# Mutational analysis of a nanobody designed against a DUF1904 protein

The target was a DUF1904 domain-containing protein from unclassified Gammaproteobacteria, and the sequence used may represent a single domain of it. The binding site lay mainly on helices, with contributions from loops.

Target sequence: MSKFIATIQQGHNADDLREHLAKGLQNIAIESFGKEAANSEVKWKVIPKSFAWTAGKPSRTSALICVVPEDLEFETRAKFMAQINDYWVGQTGANPNELLIFTLNNGY

Starting nanobody (VHH) sequence: QVQLVESGGGLVQAEGSLRLSCLVSGDIGNFYAMGWYRQAPGKQREFVARIFYDGETEYADSVRGRFTISKDNSKKTLYLQMGSLQPEDTAVYYCRLLYGDSYWGQGTQVTVSS

Folding the sequences together gives this model.
Amino acid sequence: MSKFIATIQQGHNADDLREHLAKGLQNIAIESFGKEAANSEVKWKVIPKSFAWTAGKPSRTSALICVVPEDLEFETRAKFMAQINDYWVGQTGANPNELLIFTLNNGY
Amino acid sequence: QVQLVESGGGLVQAEGSLRLSCLVSGDIGNFYAMGWYRQAPGKQREFVARIFYDGETEYADSVRGRFTISKDNSKKTLYLQMGSLQPEDTAVYYCRLLYGDSYWGQGTQVTVSS
């Protein structure tokens, strides 16, 4: 079962950094949730440019959906999401205004 | 507005060394990654080395141990120190900046004679 779903648009810098990014996302998950997260996988979805819209018009937005443990403390969730954001932006050079991060309960 | 200019290429004998430079001009922030790619005649462009904003590095297996990537943030310059060069390293070397979009330089030729 995937623990991350990364939806990016064709040509995004992340597309040729997949293995590197997957390792970093795994490490953040392990730091946040423990060794059971070592089996986290990233499912990649690449969509054509302009197939994502924001505010009624095409945008460059990417989305990360992260499956996190049930009953996660608010502060742990917030720290995890901030670490994911900072890592992704720092590694890819992505504009932070063009990244959406979602957490879904129901894992680990 | 962002431009990349490579330099330092040339002709060198096998087992020799070269240092490539890539100057970034234009207004960029602090969160970026940079890398080197190469394209030999008749082949597709391939990854050589990259350095991330936090200083972490990655290398293609074919150059690991022989090439060293580094950057000087104050000069906005990326370097590739190439050692133990072999004829198979002959290619046009391109600098790449990952900052929003990707930016590419025009390339610098490296030719390694046997």

One helical stretch of the target supplied Asn13, Asp16, Leu17, Glu19, His20 and Lys23, another supplied Gly90, Gln91 and Thr92, and loops supplied Arg60 and Gly93. Residues were numbered sequentially along each chain, not by an antibody scheme.

All structures and binding effects described here, however plausible, were computed rather than measured. A script chose the mutations, all in the 114-residue binder. Each mutant was made from, and compared with, the best design so far, termed the template.

## CDR3 and the nonpolar patch around target Leu17

The p.Gly100Pro mutation replaced a CDR3 glycine whose backbone hydrogen-bonded to target Asn13 and to the backbone of target Gly93. In simulations of the complex, this mutant was predicted to bind less favorably than the template. It could not be placed reliably on the target. Proline lacks an amide hydrogen and restricts the main chain, so it may have disrupted those backbone bonds.

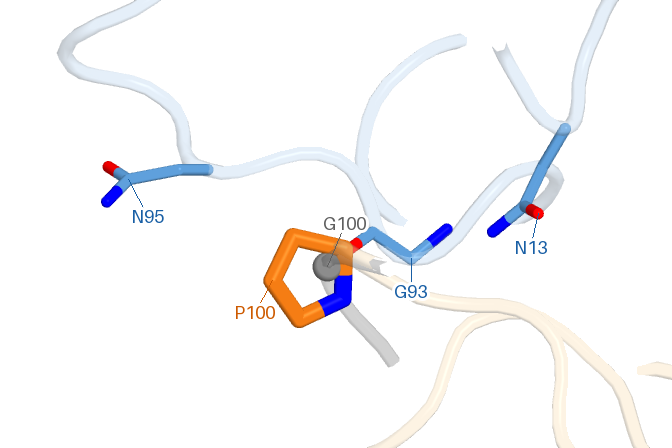
The p.Gly100Pro mutant laid onto the template's pose near target Asn13, Gly93 and Asn95, with the old residue in gray, the new in orange and target residues in blue. The close-ups each come from a single predicted structure, whose polar contacts are dashed; the description keeps to bonds found in a majority of the models.

In p.Asp101Gly, the CDR3 aspartate that formed a salt bridge with target Arg60 became glycine. The predicted outcome was a loss of binding. No dependable model of the complex emerged, but removing the side chain would have ended the charge pairing and may also have loosened the loop.

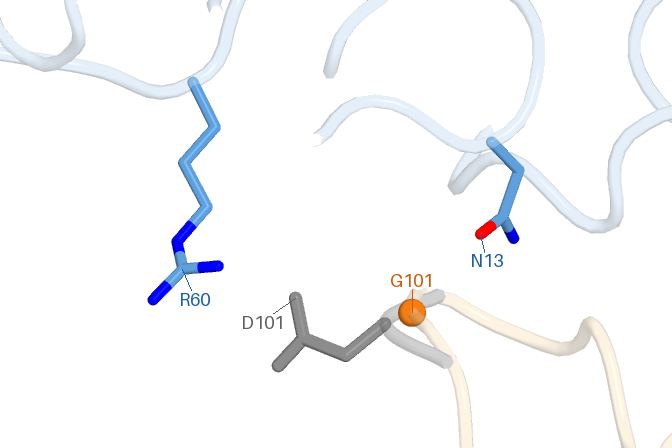
The p.Asp101Gly mutation beside target Asn13 and Arg60.

The p.Leu98His mutation altered a CDR3 leucine that rested against target Asn13 and Leu17. This variant of the template was predicted to be a weaker binder. Its position on the target was uncertain. A polar imidazole was plausibly a poorer partner than leucine for the hydrocarbon side chain of target Leu17.

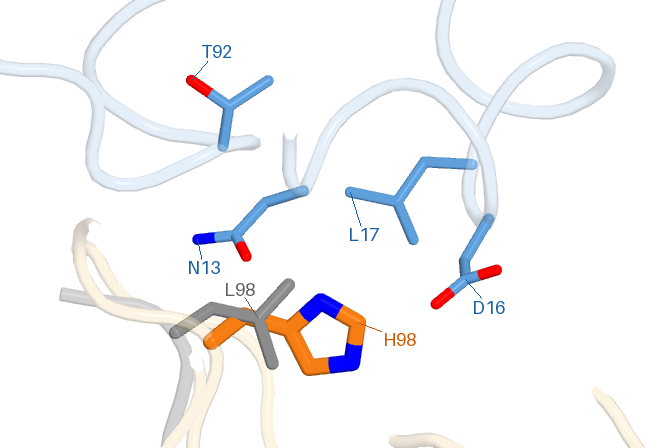
The p.Leu98His mutation among target Asn13, Asp16, Leu17 and Thr92.

In CDR2, p.Phe52Leu removed an aromatic ring that contacted target Leu17, His20 and Gln91. Relative to the template, it made the computed interaction weaker. The new contacts could not be assigned with confidence, although the smaller leucine may have been less able to span the two helical stretches.

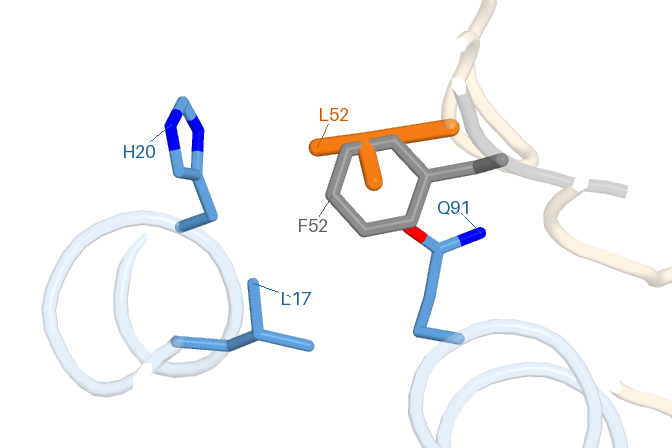
The p.Phe52Leu mutation with target Leu17, His20 and Gln91.

The p.Asp101Gln mutation substituted a neutral amide for the carboxylate paired with target Arg60. This form of the binder was predicted to grip the target about as tightly, and the starting design remained the template. The mutant's binding geometry was unresolved. Set beside the glycine result, the outcome tentatively suggested that a polar side chain could serve here without a negative charge.

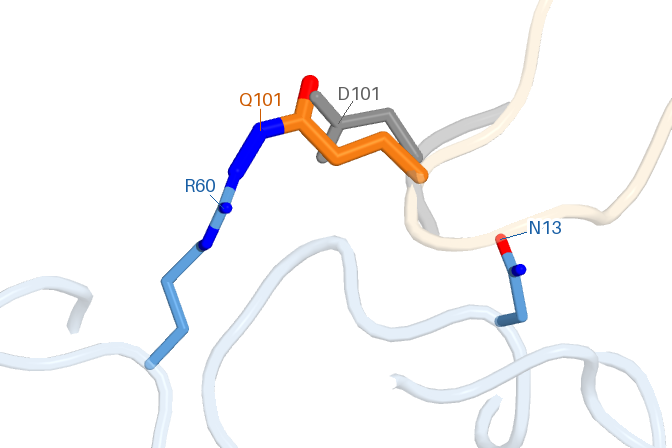
The p.Asp101Gln mutation beside target Asn13 and Arg60.

In p.Leu98Phe, an aromatic residue replaced the leucine lying against target Asn13 and Leu17. In simulations, the mutant was predicted to bind more favorably, and it became the template. Phe98 touched the same target residues, probably offering them a broader nonpolar surface, which also fitted the poorer result with histidine. The CDR2 contacts shifted as well: binder Glu56 came against target His20, binder Glu58 lost its hydrogen bond and packing with that histidine, and binder Phe52 lost contact with target Gln91.

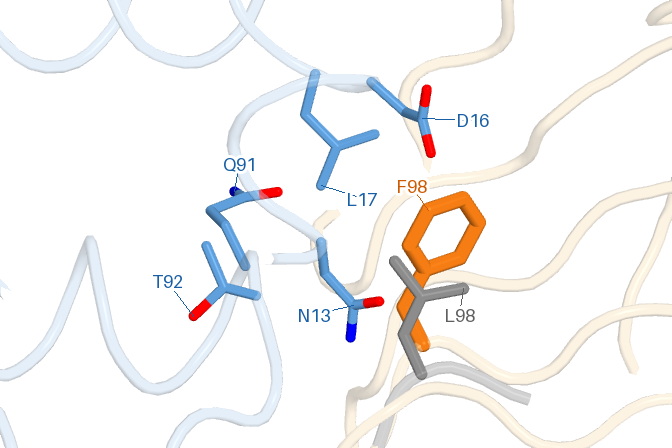
The p.Leu98Phe mutation among target Asn13, Asp16, Leu17, Gln91 and Thr92.

The p.Gly100Arg mutation added a long, basic side chain where the binder's backbone bonded to target Asn13 and Gly93. The predicted outcome was a gain in binding, and the mutation was carried forward. Arg100 preserved the backbone bonds, added hydrogen bonds to the main chain of target Gly93 and Ala94, and lay against target Asn95. Unlike proline, arginine apparently extended the interface without disturbing the existing backbone pairing.

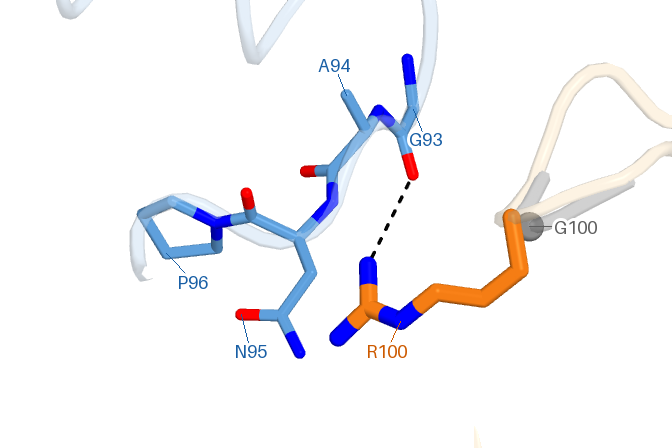
The p.Gly100Arg mutation alongside target Gly93, Ala94, Asn95 and Pro96.

## Residues facing target His20 and the Gly90–Gly93 segment

In p.Phe52Tyr, a hydroxyl was added to the CDR2 ring that now leaned on target His20. This variant of the template was predicted to be a much weaker binder. Tyr52 touched both Leu17 and His20 of the target, so the contacts did not explain the loss. The hydroxyl may have been poorly accommodated among this template's neighboring side chains.

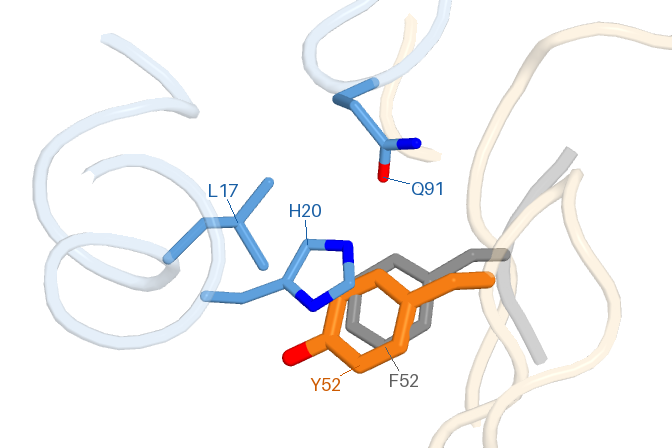
The p.Phe52Tyr mutation with target Leu17, His20 and Gln91.

The p.Tyr99Leu mutation changed a CDR3 tyrosine that only grazed target Asn13, Thr92 and Gly93. Relative to the template, it made the modelled interaction far weaker. Leu99 settled against target Gly93, which offered no obvious reason for so large a drop. One possibility was that the tyrosine had supported the shape of CDR3.

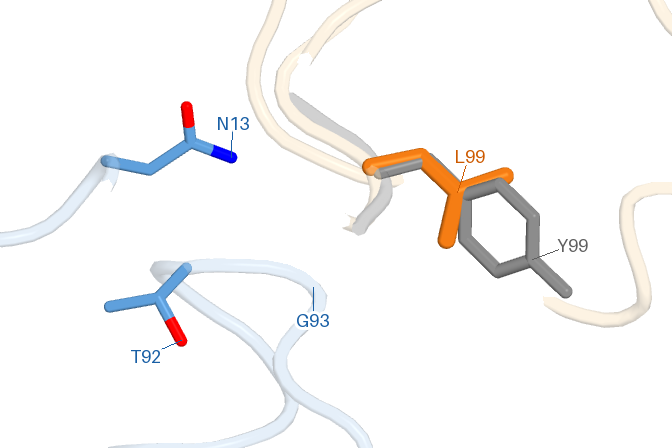
The p.Tyr99Leu mutation near target Asn13, Thr92 and Gly93.

A double mutant combined p.Ala33Val in CDR1 with p.Tyr53Ile in CDR2. Binder Ala33 had made only marginal contact with target Gly90 and Gln91, whereas binder Tyr53 had rested against both. This form was predicted to grip the target more tightly and became the template. Val33 made a packing contact with target Gln91, and Ile53 retained the tyrosine's partners. The branched aliphatic side chains may have fitted this helix more closely, but their contributions were not separated.

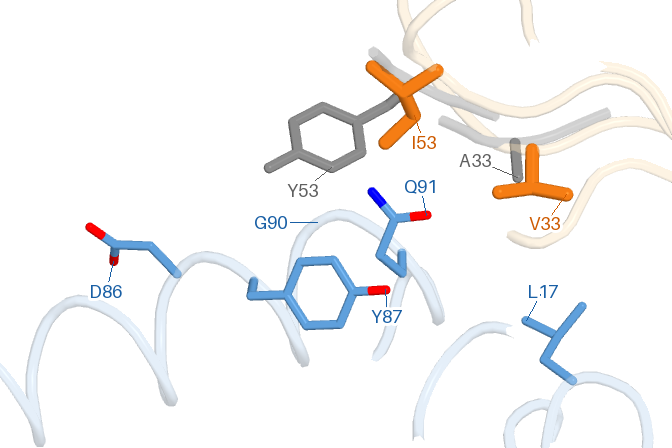
The p.Tyr53Ile and p.Ala33Val mutations with target Leu17, Asp86, Tyr87, Gly90 and Gln91.

## The acidic face at target Asp16 and Glu19

The p.Arg50Ser mutation replaced a CDR2 arginine that hydrogen-bonded to the backbone of target Asp16 and lay along target Leu17. In simulations, the mutant was predicted to bind far less favorably than the template. Ser50 made no persistent contact with the target. It was probably too short to reach the helix, and no other mutation was present to compensate.

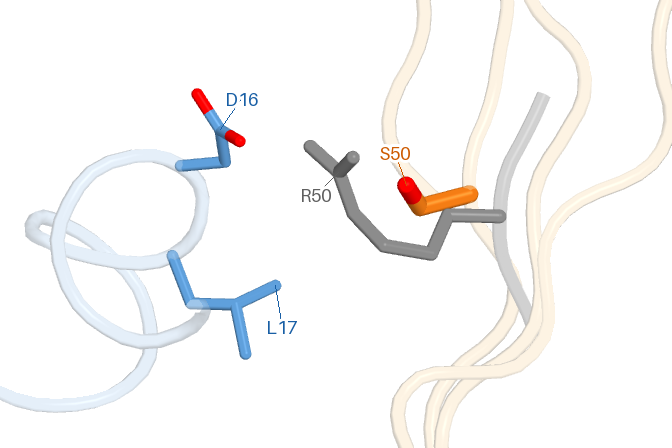
The p.Arg50Ser mutation beside target Asp16 and Leu17.

A triple mutant carried p.Val33Asp, p.Phe52Tyr and p.Arg96Thr. In the template, Val33 touched target Gln91, Phe52 touched target Leu17 and His20, and Arg96 of CDR3 formed a hydrogen bond with target Asn13 and a salt bridge with target Asp16. The predicted outcome was a large loss of binding. No trustworthy arrangement of the complex was obtained. Placing a carboxylate at a packing position, adding the hydroxyl and removing the salt bridge could each have contributed.

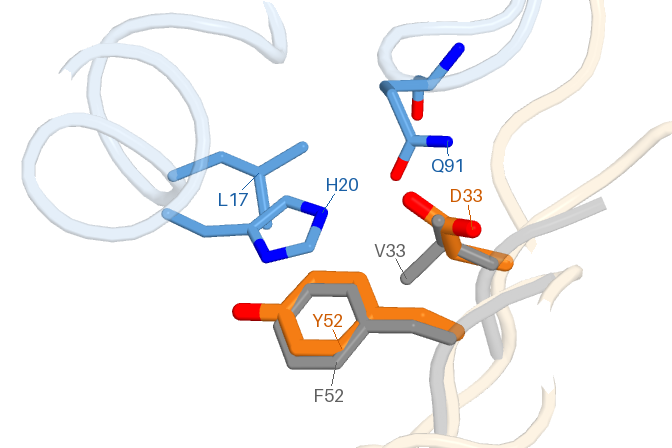
The p.Phe52Tyr and p.Val33Asp mutations laid onto the template's pose, with target Leu17, His20 and Gln91.

Another triple mutant combined p.Arg50Asn, p.Phe52Tyr and p.Glu58Lys, all in CDR2. Binder Arg50 had engaged target Asp16 and Leu17, Phe52 had contacted target Leu17 and His20, and Glu58 had sat close to the likewise negative target Glu19. This variant was predicted to be a stronger binder and became the template.

Lys58 formed a salt bridge with target Glu19, Tyr52 rested on target His20, and Asn50 scarcely reached target Asp16 and Leu17. Elsewhere, binder Arg96 gained packing against target Asp16, while the side chain of binder Arg100 lost its hydrogen bonds to target Gly93 and Ala94. Turning repulsion into attraction at position 58 was a plausible source of the gain, but no mutant isolated it. Losing Arg50 and introducing Tyr52 had each been costly in single mutants, so their effects probably depended on context.

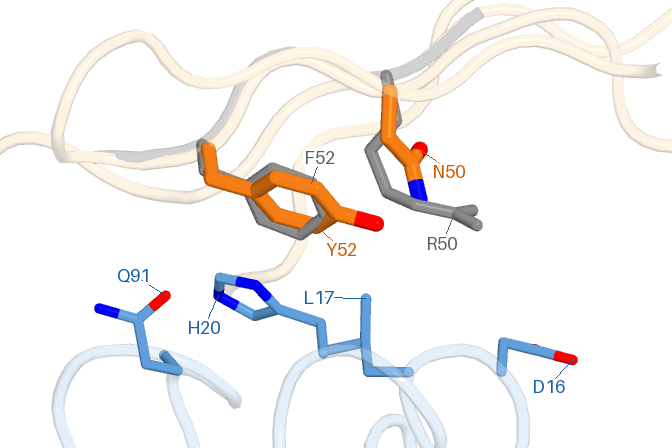
The p.Phe52Tyr and p.Arg50Asn mutations with target Asp16, Leu17, His20 and Gln91.

## Contacts around target Asn13 and Gly93

The combination of p.Val33Ala, p.Phe98Leu and p.Arg100Gly restored three starting residues. In the template, Val33 met target Gln91, Phe98 met target Asn13 and Leu17, and the Arg100 backbone bonded to target Asn13 and Gly93. This form was predicted to grip the target far less tightly. Its placement was unreliable. The loss agreed with the earlier gains and may have reflected reduced packing and a more flexible CDR3, but it could not be assigned to any one reversion.

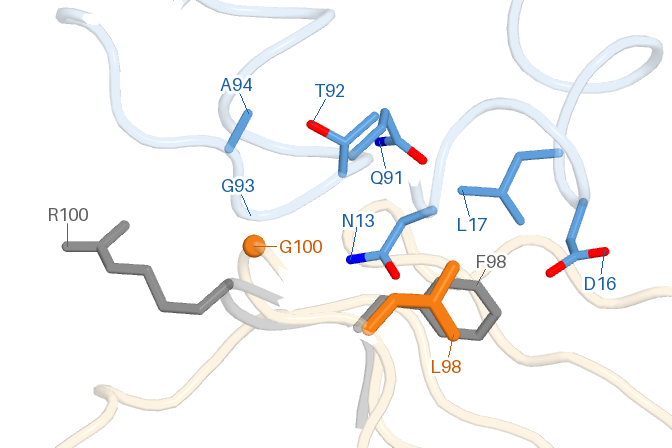
The p.Phe98Leu and p.Arg100Gly mutations with target Asn13, Asp16, Leu17 and Gln91 through Ala94.

The p.Arg100Gln mutation removed the charge from a residue that now held target Asn13 and Gly93 through its backbone alone. It made the computed interaction neither appreciably stronger nor weaker, and the template kept Arg100. Gln100 formed the same backbone bonds, suggesting that main-chain geometry mattered more than positive charge in this background.

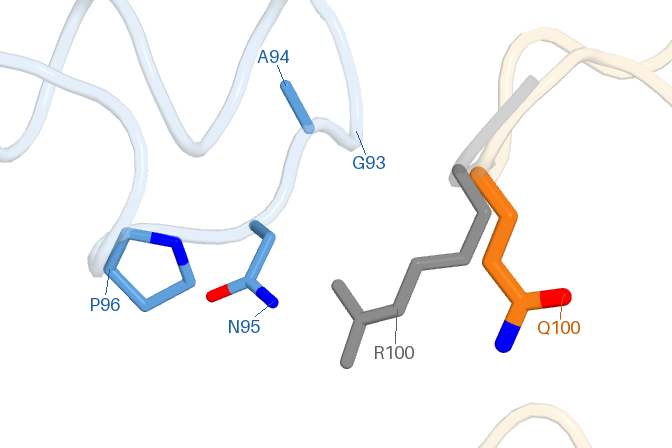
The p.Arg100Gln mutation alongside target Gly93, Ala94, Asn95 and Pro96.

In p.Arg96Leu, a nonpolar residue replaced the arginine that hydrogen-bonded to target Asn13 and lay against target Asp16 in a salt bridge. This form was predicted to grip the target much less tightly than the template. No convincing bound structure was found. Leucine could supply neither the charge nor the side-chain hydrogen bond, which probably accounted for the loss.

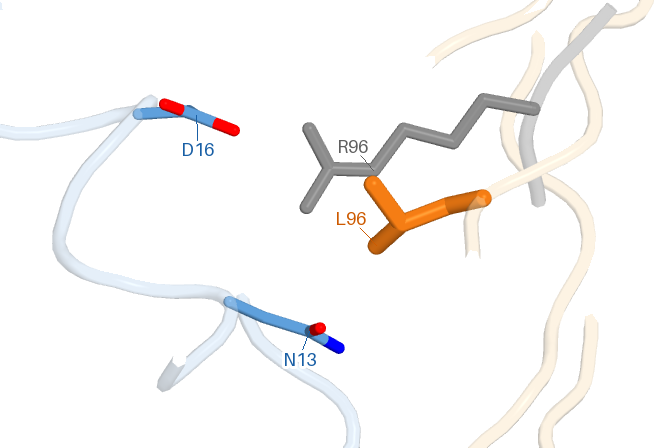
The p.Arg96Leu mutation beside target Asn13 and Asp16.

## The complete interface

The best design carried p.Ala33Val, p.Arg50Asn, p.Phe52Tyr, p.Tyr53Ile, p.Glu58Lys, p.Leu98Phe and p.Gly100Arg. It was predicted to bind far better than the starting nanobody, and its interface was modelled with confidence.

Final sequence: QVQLVESGGGLVQAEGSLRLSCLVSGDIGNFYVMGWYRQAPGKQREFVANIYIDGETKYADSVRGRFTISKDNSKKTLYLQMGSLQPEDTAVYYCRLFYRDSYWGQGTQVTVSS

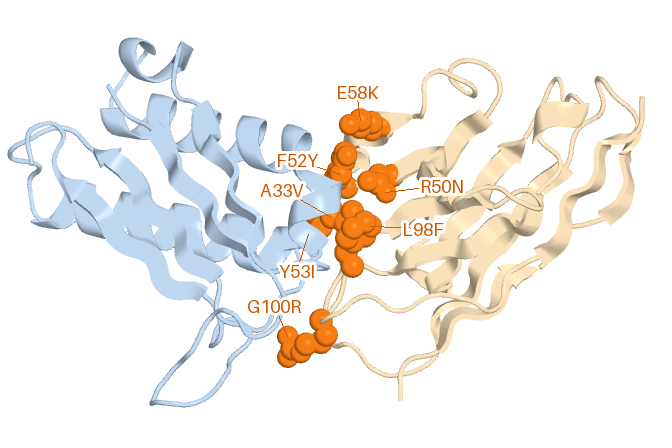
The final complex, with the target in pale blue, the binder in pale orange and side chains that differ from the start as orange spheres.

In CDR3, the predictions favored arginine at position 96 to engage target Asp16 and Asn13, and a large nonpolar ring at 98 to cover target Asn13 and Leu17. At 100 they favored a backbone able to bond with target Asn13 and Gly93, with arginine and glutamine serving about equally. Tyrosine was preferred to leucine at 99 despite little direct contact. Binder Ser102 hydrogen-bonded to target Asn13, and binder Asp101 paired with target Arg60, although glutamine at 101 appeared tolerable in the starting design.

In CDR1 and CDR2, the favored design set branched aliphatic residues at 33 and 53 against target Gln91, Tyr32 against target Gly93, and an aromatic ring at 52 against target His20. Complementary charges completed the interface, with binder Glu56 opposite target Lys23 and binder Lys58 opposite target Glu19. The choices at 33, 53 and 58 were supported only in combinations.

The predictions disfavored proline at binder position 100, glycine at 101, histidine at 98, leucine at 52 or 99, and loss of Arg96. They also disfavored serine at 50 or tyrosine at 52 as single mutations: a shorter residue at 50 and Tyr52 were favored only in the combination of Asn50, Tyr52 and Lys58.